Side-chain replacements in a nanobody directed at prefoldin subunit 1

The target was prefoldin subunit 1 of jawed vertebrates, part of a chaperone complex. The site lay mainly on helices near the two ends of its chain. All structures and binding outcomes here came from prediction, and none was measured.

Target sequence: MRMRSFFGLVKMAAPVDLELKKAFSELQAKVIETQQKVKLADIQIDQLNRTKKHAHLTDTEIMTLAEETRMYEGIGRMFILHPKEVIHNQLLEKQKIAEDKIKELEQRKSYLERSVKEAEDNIREMLMARRAQ

Starting nanobody: QVQLVESGGGLVQPGGSLRLSCAASGFTAGILLMGWYRQAPGKQRELVARFYVGGGTDYADSVKGRFTISGDNAKNTVYLQMNSLKPEDTAVYYCNALSFINPDSDELEDYWGQGTQVTVSS

Co-folded model of the target and the binder:
Amino acid sequence: MRMRSFFGLVKMAAPVDLELKKAFSELQAKVIETQQKVKLADIQIDQLNRTKKHAHLTDTEIMTLAEETRMYEGIGRMFILHPKEVIHNQLLEKQKIAEDKIKELEQRKSYLERSVKEAEDNIREMLMARRAQ
Amino acid sequence: QVQLVESGGGLVQPGGSLRLSCAASGFTAGILLMGWYRQAPGKQRELVARFYVGGGTDYADSVKGRFTISGDNAKNTVYLQMNSLKPEDTAVYYCNALSFINPDSDELEDYWGQGTQVTVSS
Repeated sequence: MRMRSFFGLVKMAAPVDLELKKAFSELQAKVIETQQKVKLADIQIDQLNRTKKHAHLTDTEIMTLAEETRMYEGIGRMFILHPKEVIHNQLLEKQKIAEDKIKELEQRKSYLERSVKEAEDNIREMLMARRAQ
Repeated sequence: QVQLVESGGGLVQPGGSLRLSCAASGFTAGILLMGWYRQAPGKQRELVARFYVGGGTDYADSVKGRFTISGDNAKNTVYLQMNSLKPEDTAVYYCNALSFINPDSDELEDYWGQGTQVTVSS
């Protein structure tokens, strides 16, 4: 088979490899960035889970004391549970805030991992197209 | 000196397992992917599995579900866990790496190891 054309196959191959090199460099950078951000997010999630657990345990302790206090107060009498209710609500809010932040961080991790997969899929397609020729 | 060093081949009975390793050294540009090919006597070399720098994988249909490729990008090493081995898996297994020739080149090159024999026989 005779090769033909004024810009032959050799010349066109170089621009194709340059495009692939650019895509590869971008993927490498994206992988490094993702690994760093996912690691940081995992540390933050761990800290938030500890905050949630601590708030839950503290609330359980306060609610136990509230039960004992109510039984004790029903004999001796007074009626301010307001500080305990306020503290209970504050602890529930703290748990909710931590849970919402965890969810946001998990979504961020998912997005970053998907972004890497998409960049890699682009390279896979470029490789298949070049090798099919 | 670019070098791919395979290990882990051998003789195993049907239904057995083997784990192949391939370590890359001497590459001055990043490795885009590493993988395993195999060649049985009288057959053409065929793709078994690929591991991309981003963690993606490809498998030949004949090994899907039985073989697992994994990698450690920090060490430029890939592994092929081969389970439920069959006599049809008997072949020389070659490690492959795809990389640019050097950091300044836009030419892409395939690099090959010497191969390791896997034999599955009663």

Residues were numbered sequentially along each chain, without an antibody numbering scheme. The starting nanobody, which served as the first lead, faced the site with all three binding loops, CDR1 to CDR3.

1. Replacing binder valine 53 with isoleucine gave a design that outperformed the start in silico. This CDR2 side chain still lay against target Phe24 and Leu27 and now reached Gln28, probably filling the largely nonpolar patch more fully. Binder Asp106 also gained a salt bridge to target Lys21. The design became the current lead.

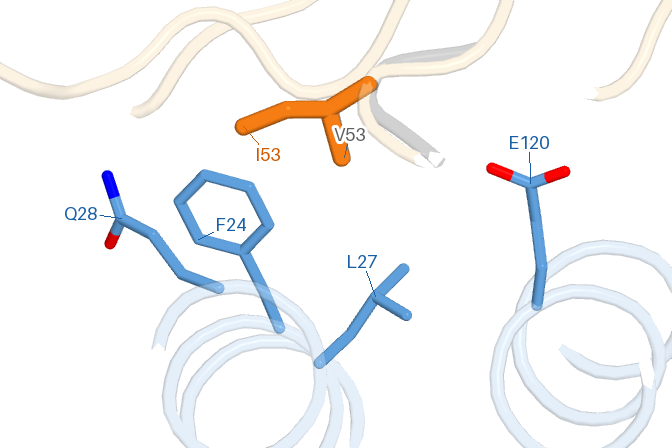
Valine 53 (gray) to isoleucine (orange), with target Phe24, Leu27, Gln28 and Glu120 in blue. In every panel, a dashed line is a polar contact in that particular model; the description keeps to bonds found in a majority of the models.

2. With tyrosine 52 changed to leucine, the nanobody was predicted to bind far worse. The CDR2 tyrosine had rested on target Glu120 and Arg124, and no reliable pose emerged without it. Leucine may have lacked the broad, flat face this surface required.

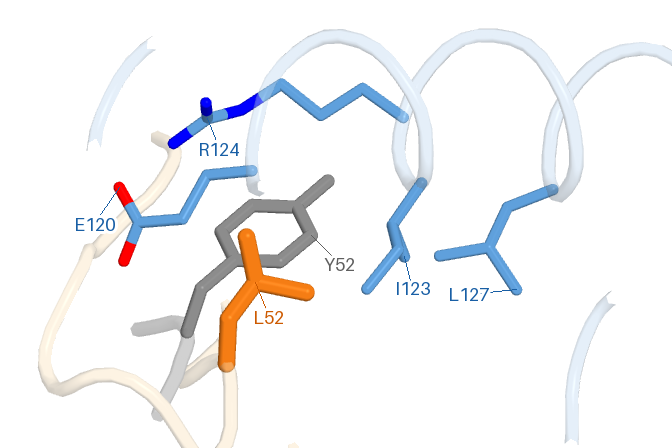
Tyrosine 52 to leucine, with target Glu120, Ile123, Arg124 and Leu127.

3. Glycine 55 to leucine came out far behind in the prediction. The glycine had only grazed target Glu120, and the variant could not be placed with confidence. A bulky side chain may have crowded the helix or strained CDR2.

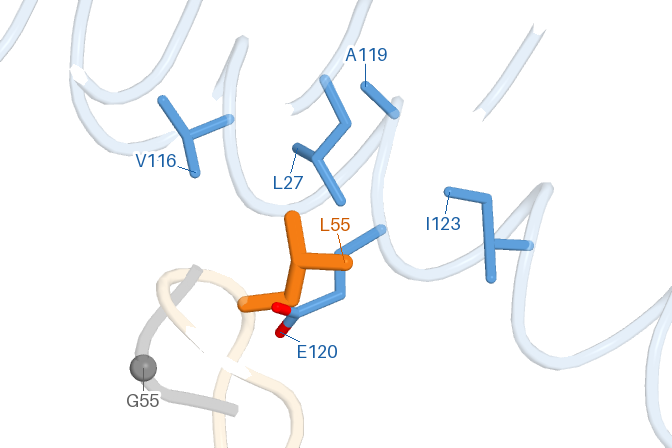
Glycine 55 to leucine, with target Val116, Ala119, Glu120 and Ile123.

4. Leucine 32 to phenylalanine, together with glycine 56 to aspartate, underperformed badly in silico. Leu32 in CDR1 had nestled against target Phe24, Ile123 and Leu127, while the Gly56 backbone had hydrogen-bonded to target Glu120. No dependable pose resulted, and this design could not separate the two effects.

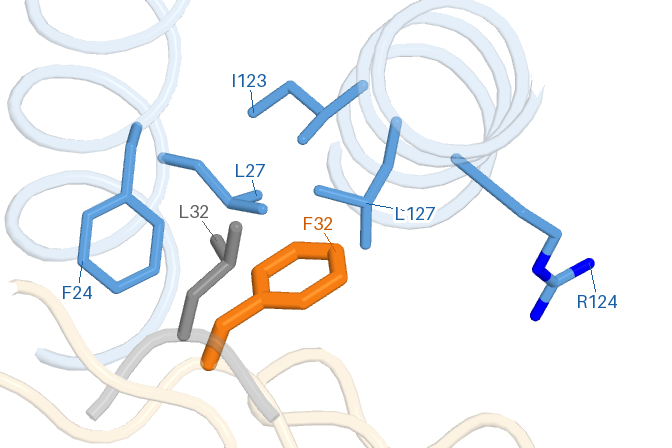
Leucine 32 to phenylalanine, with target Phe24, Ile123 and Leu127.

5. Serine 105 to glutamine left predicted binding about the same. Both residues made a backbone hydrogen bond with target Lys21, so the side chain at this CDR3 position appeared to matter little. The current lead was retained.

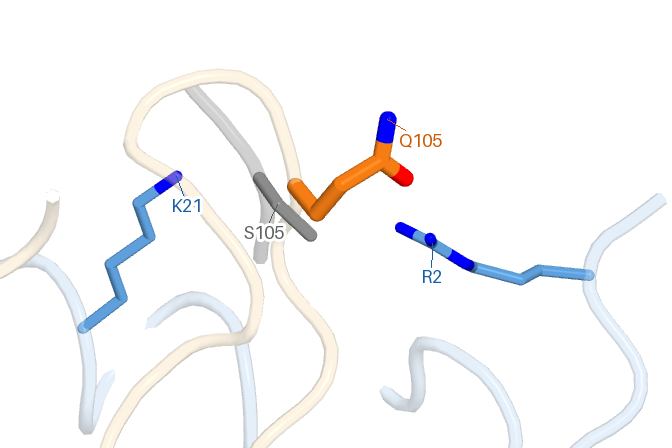
Serine 105 to glutamine, with target Arg2 and Lys21.

6. The replacement of isoleucine 53 by aspartate was predicted to weaken binding greatly. Isoleucine had covered target Phe24, Leu27 and Gln28, whereas aspartate yielded no trustworthy pose. Burying a charge against this mostly hydrophobic patch was probably costly.

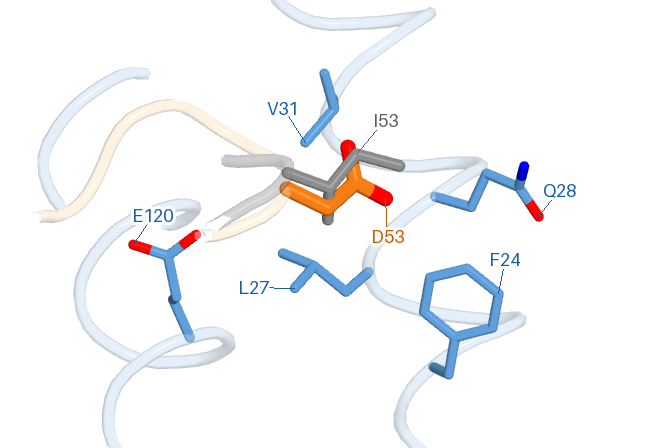
Isoleucine 53 to aspartate, with target Phe24, Leu27 and Gln28.

7. Aspartate 104 to serine underperformed the current lead in silico. A marginal contact with target Lys21 disappeared, as did the salt bridge from binder Asp106 to that lysine and the packing of binder Leu98 on target Leu127. The aspartate may have helped indirectly, by shaping CDR3.

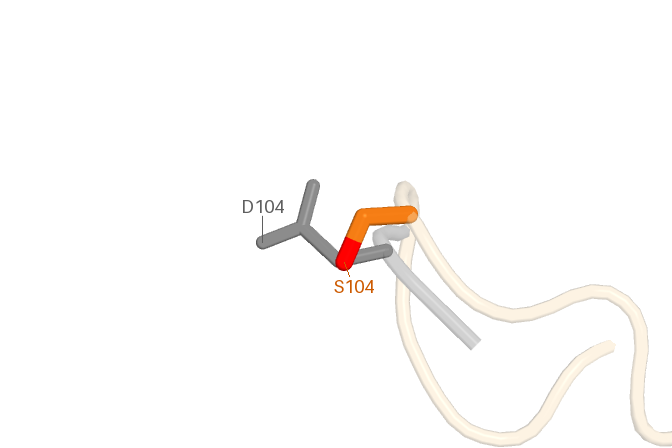
Aspartate 104 to serine, with no target residue near enough to draw.

8. When proline 103 became glutamate, the prediction was essentially unchanged. The backbone hydrogen bond with target Lys21 survived, suggesting that it did not depend on the proline ring, although binder Asp106 lost its salt bridge. The replacement was not kept.

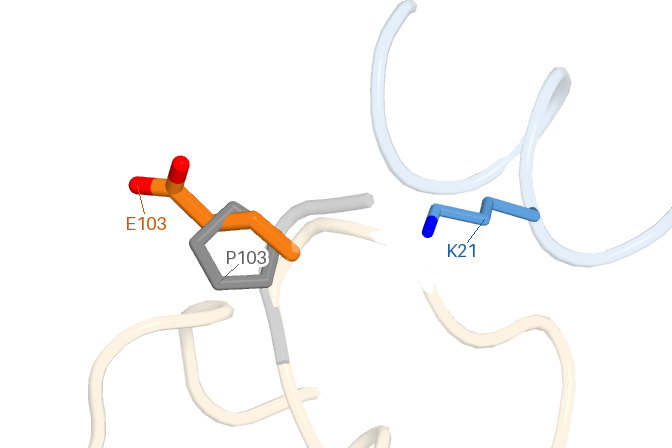
Proline 103 to glutamate, with target Lys21.

9. Aspartate 58 to glutamine fell far behind in the prediction. The CDR2 aspartate had formed a salt bridge with target Arg124, which a neutral amide could not reproduce, and the pose became uncertain. That arginine seemed to need an acidic partner.

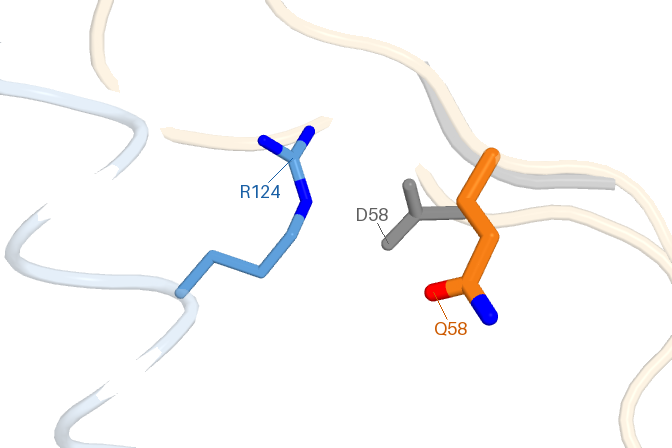
Aspartate 58 to glutamine, with target Arg124.

10. A design combining tyrosine 52 to leucine with proline 103 to arginine was predicted to bind worse. The nanobody shifted, Leu52 met target Phe24 instead of Glu120 and Arg124, and Arg103 kept no stable contact where proline had bonded with target Lys21. The contacts did not explain why the pair fared less badly than Leu52 alone.

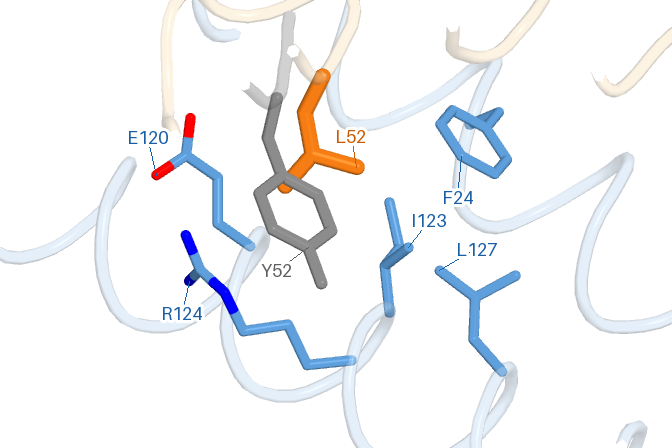
Tyrosine 52 to leucine, with target Phe24, Glu120 and Arg124.

11. Glycine 30 to methionine performed on a par with the current lead in silico and was not adopted. Glycine had scarcely reached target Phe24 and Gln28, while methionine lay against both, plus Leu27 and Val31. However, the pose moved, separating binder Ile53 from Phe24 and binder Gly54 from target Glu120. Gains and losses apparently cancelled.

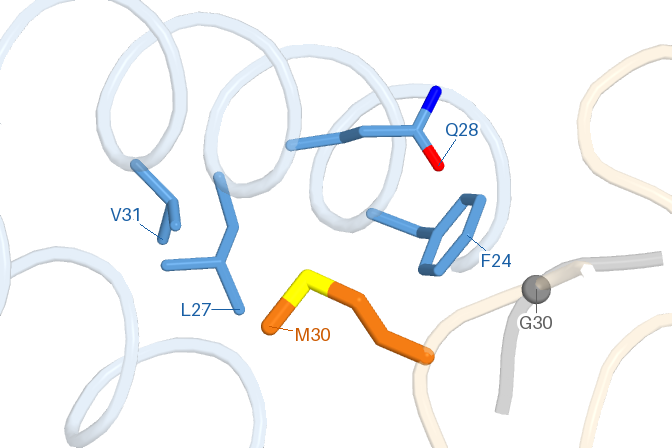
Glycine 30 to methionine, with target Phe24, Leu27, Gln28 and Val31.

12. Phenylalanine 100 to lysine, paired with aspartate 104 to serine, was predicted to bind much worse. The CDR3 ring had covered target Leu20, Lys21 and Phe24, and the variant found no convincing pose. Ser104 alone had cost less, suggesting further harm from a positive charge beside Lys21 and its nonpolar neighbors.

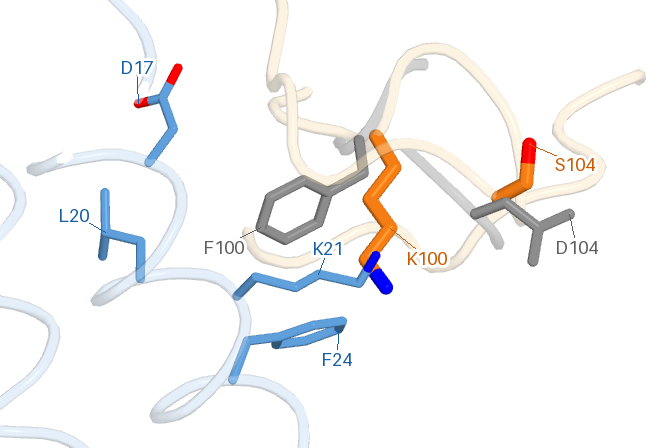
Phenylalanine 100 to lysine and aspartate 104 to serine, with target Leu20, Lys21 and Phe24.

13. Glycine 56 to aspartate, with glutamate 107 to serine, came out ahead in the prediction. In a shifted pose, position 56 exchanged its backbone bond to target Glu120 for salt bridges with Lys117 and Arg124, despite the like charge of target Asp121 nearby. Binder Asp58 gave up its bridge to Arg124. Ser107 in CDR3 touched target Ala14, where glutamate had made no lasting contact. Neither replacement could be credited alone, but the result cast suspicion on Phe32 in design 4. Both entered the current lead.

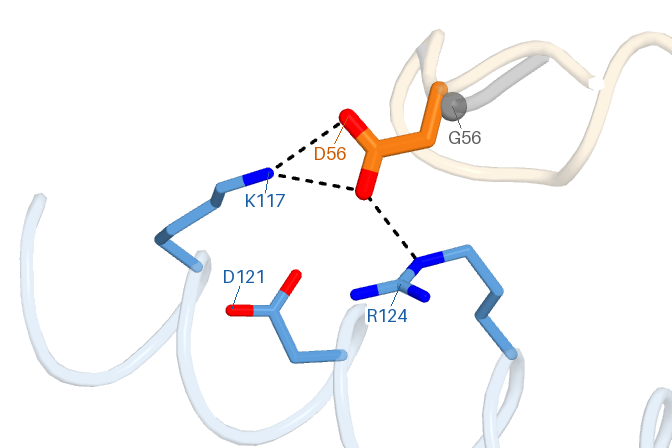
Glycine 56 to aspartate, with target Lys117, Asp121 and Arg124.

14. Changing leucine 33 to glutamate improved predicted binding. This CDR1 position traded packing on target Leu127 for a salt bridge with Arg131, plausibly offsetting the nearby positive charge of binder Arg50. Binder Leu32 picked up Leu127, and binder Tyr52 gained a hydrogen bond to Arg131. This design became the current lead.

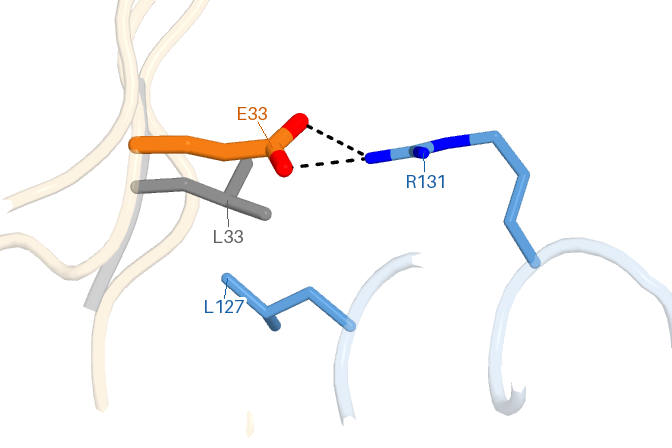
Leucine 33 to glutamate, with target Leu127 and Arg131.

15. Tyrosine 52 to glutamate underperformed in silico. The glutamate formed a salt bridge with target Arg124 but lost the tyrosine's packing on Leu127 and hydrogen bond to Arg131. Binder Phe100 also left target Phe24. The new charge pair apparently could not make up for the ring.

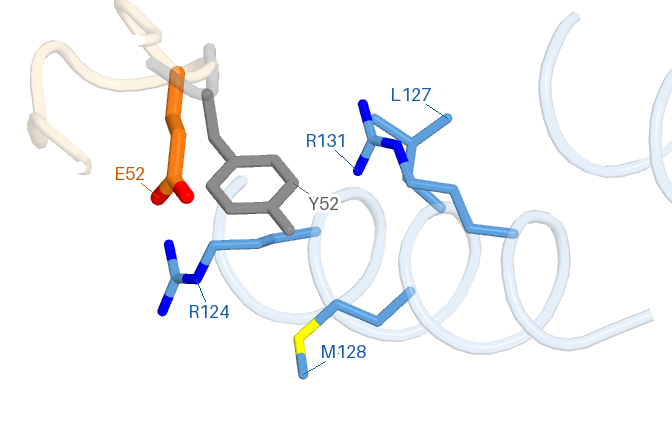
Tyrosine 52 to glutamate, with target Arg124, Leu127 and Arg131.

16. For tyrosine 52 to phenylalanine, predicted binding held about level. The ring stayed on target Arg124 and Leu127 and reached Met128. The hydrogen bond to target Arg131 was lost, but binder Asn96 and Asp110 engaged that arginine. The ring thus seemed more important than the hydroxyl. The current lead kept its tyrosine.

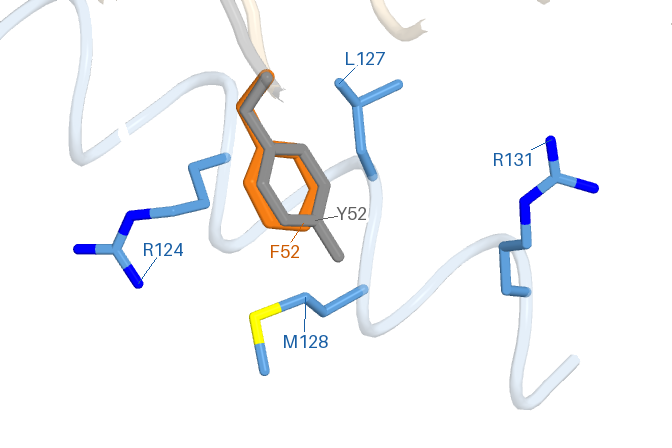
Tyrosine 52 to phenylalanine, with target Arg124, Leu127, Met128 and Arg131.

17. Glutamate 33 to alanine, combined with serine 107 to tyrosine, came out far behind in the prediction. Neither new residue held a contact. The salt bridge to target Arg131 vanished, along with the serine's light touch on target Lys11, Met12, Ala13 and Asp17, and binder Asp106 parted from target Lys21. Losing Glu33 probably contributed, but the tyrosine may also have disturbed CDR3.

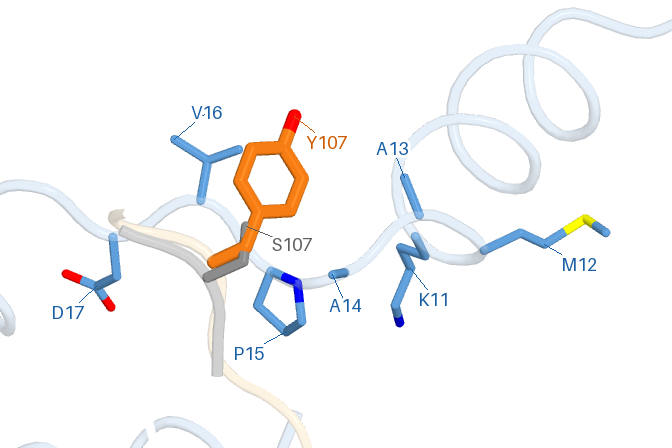
Serine 107 to tyrosine, with target Lys11, Met12, Ala13 and Asp17.

The best overall was design 14, carrying Glu33, Ile53, Asp56 and Ser107. It was predicted to bind far better than the start, with moderate confidence in the modelled interface.

Final nanobody: QVQLVESGGGLVQPGGSLRLSCAASGFTAGILEMGWYRQAPGKQRELVARFYIGGDTDYADSVKGRFTISGDNAKNTVYLQMNSLKPEDTAVYYCNALSFINPDSDSLEDYWGQGTQVTVSS

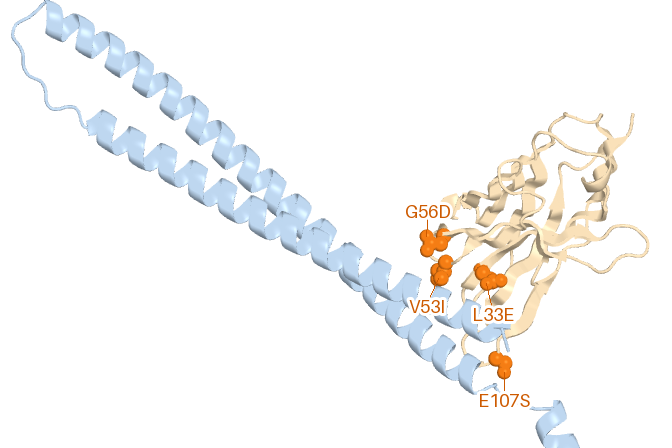
The final complex, with the target in pale blue, the binder in pale orange and the replaced side chains as orange spheres.

The predictions favored a hydrophobic center bordered by acidic side chains. Binder Leu32, Ile53 and Phe100 together covered target Leu20, Phe24, Leu27, Ile123 and Leu127, while position 52 needed an aromatic ring against target Arg124 and Leu127. Around them, binder Glu33 paired with target Arg131, Asp56 with Lys117 and Arg124, and Asp106 with Lys21. Positions 103 and 105 bonded through the backbone and accepted glutamate and glutamine, respectively.

The predictions argued against aspartate at 53, leucine or glutamate at 52, bulk at 55, losing Asp104, and leaving target Arg124 without an acidic partner. Phe32, Lys100, Arg103, Ala33 and Tyr107 also looked unfavorable, though each was tested only alongside another replacement.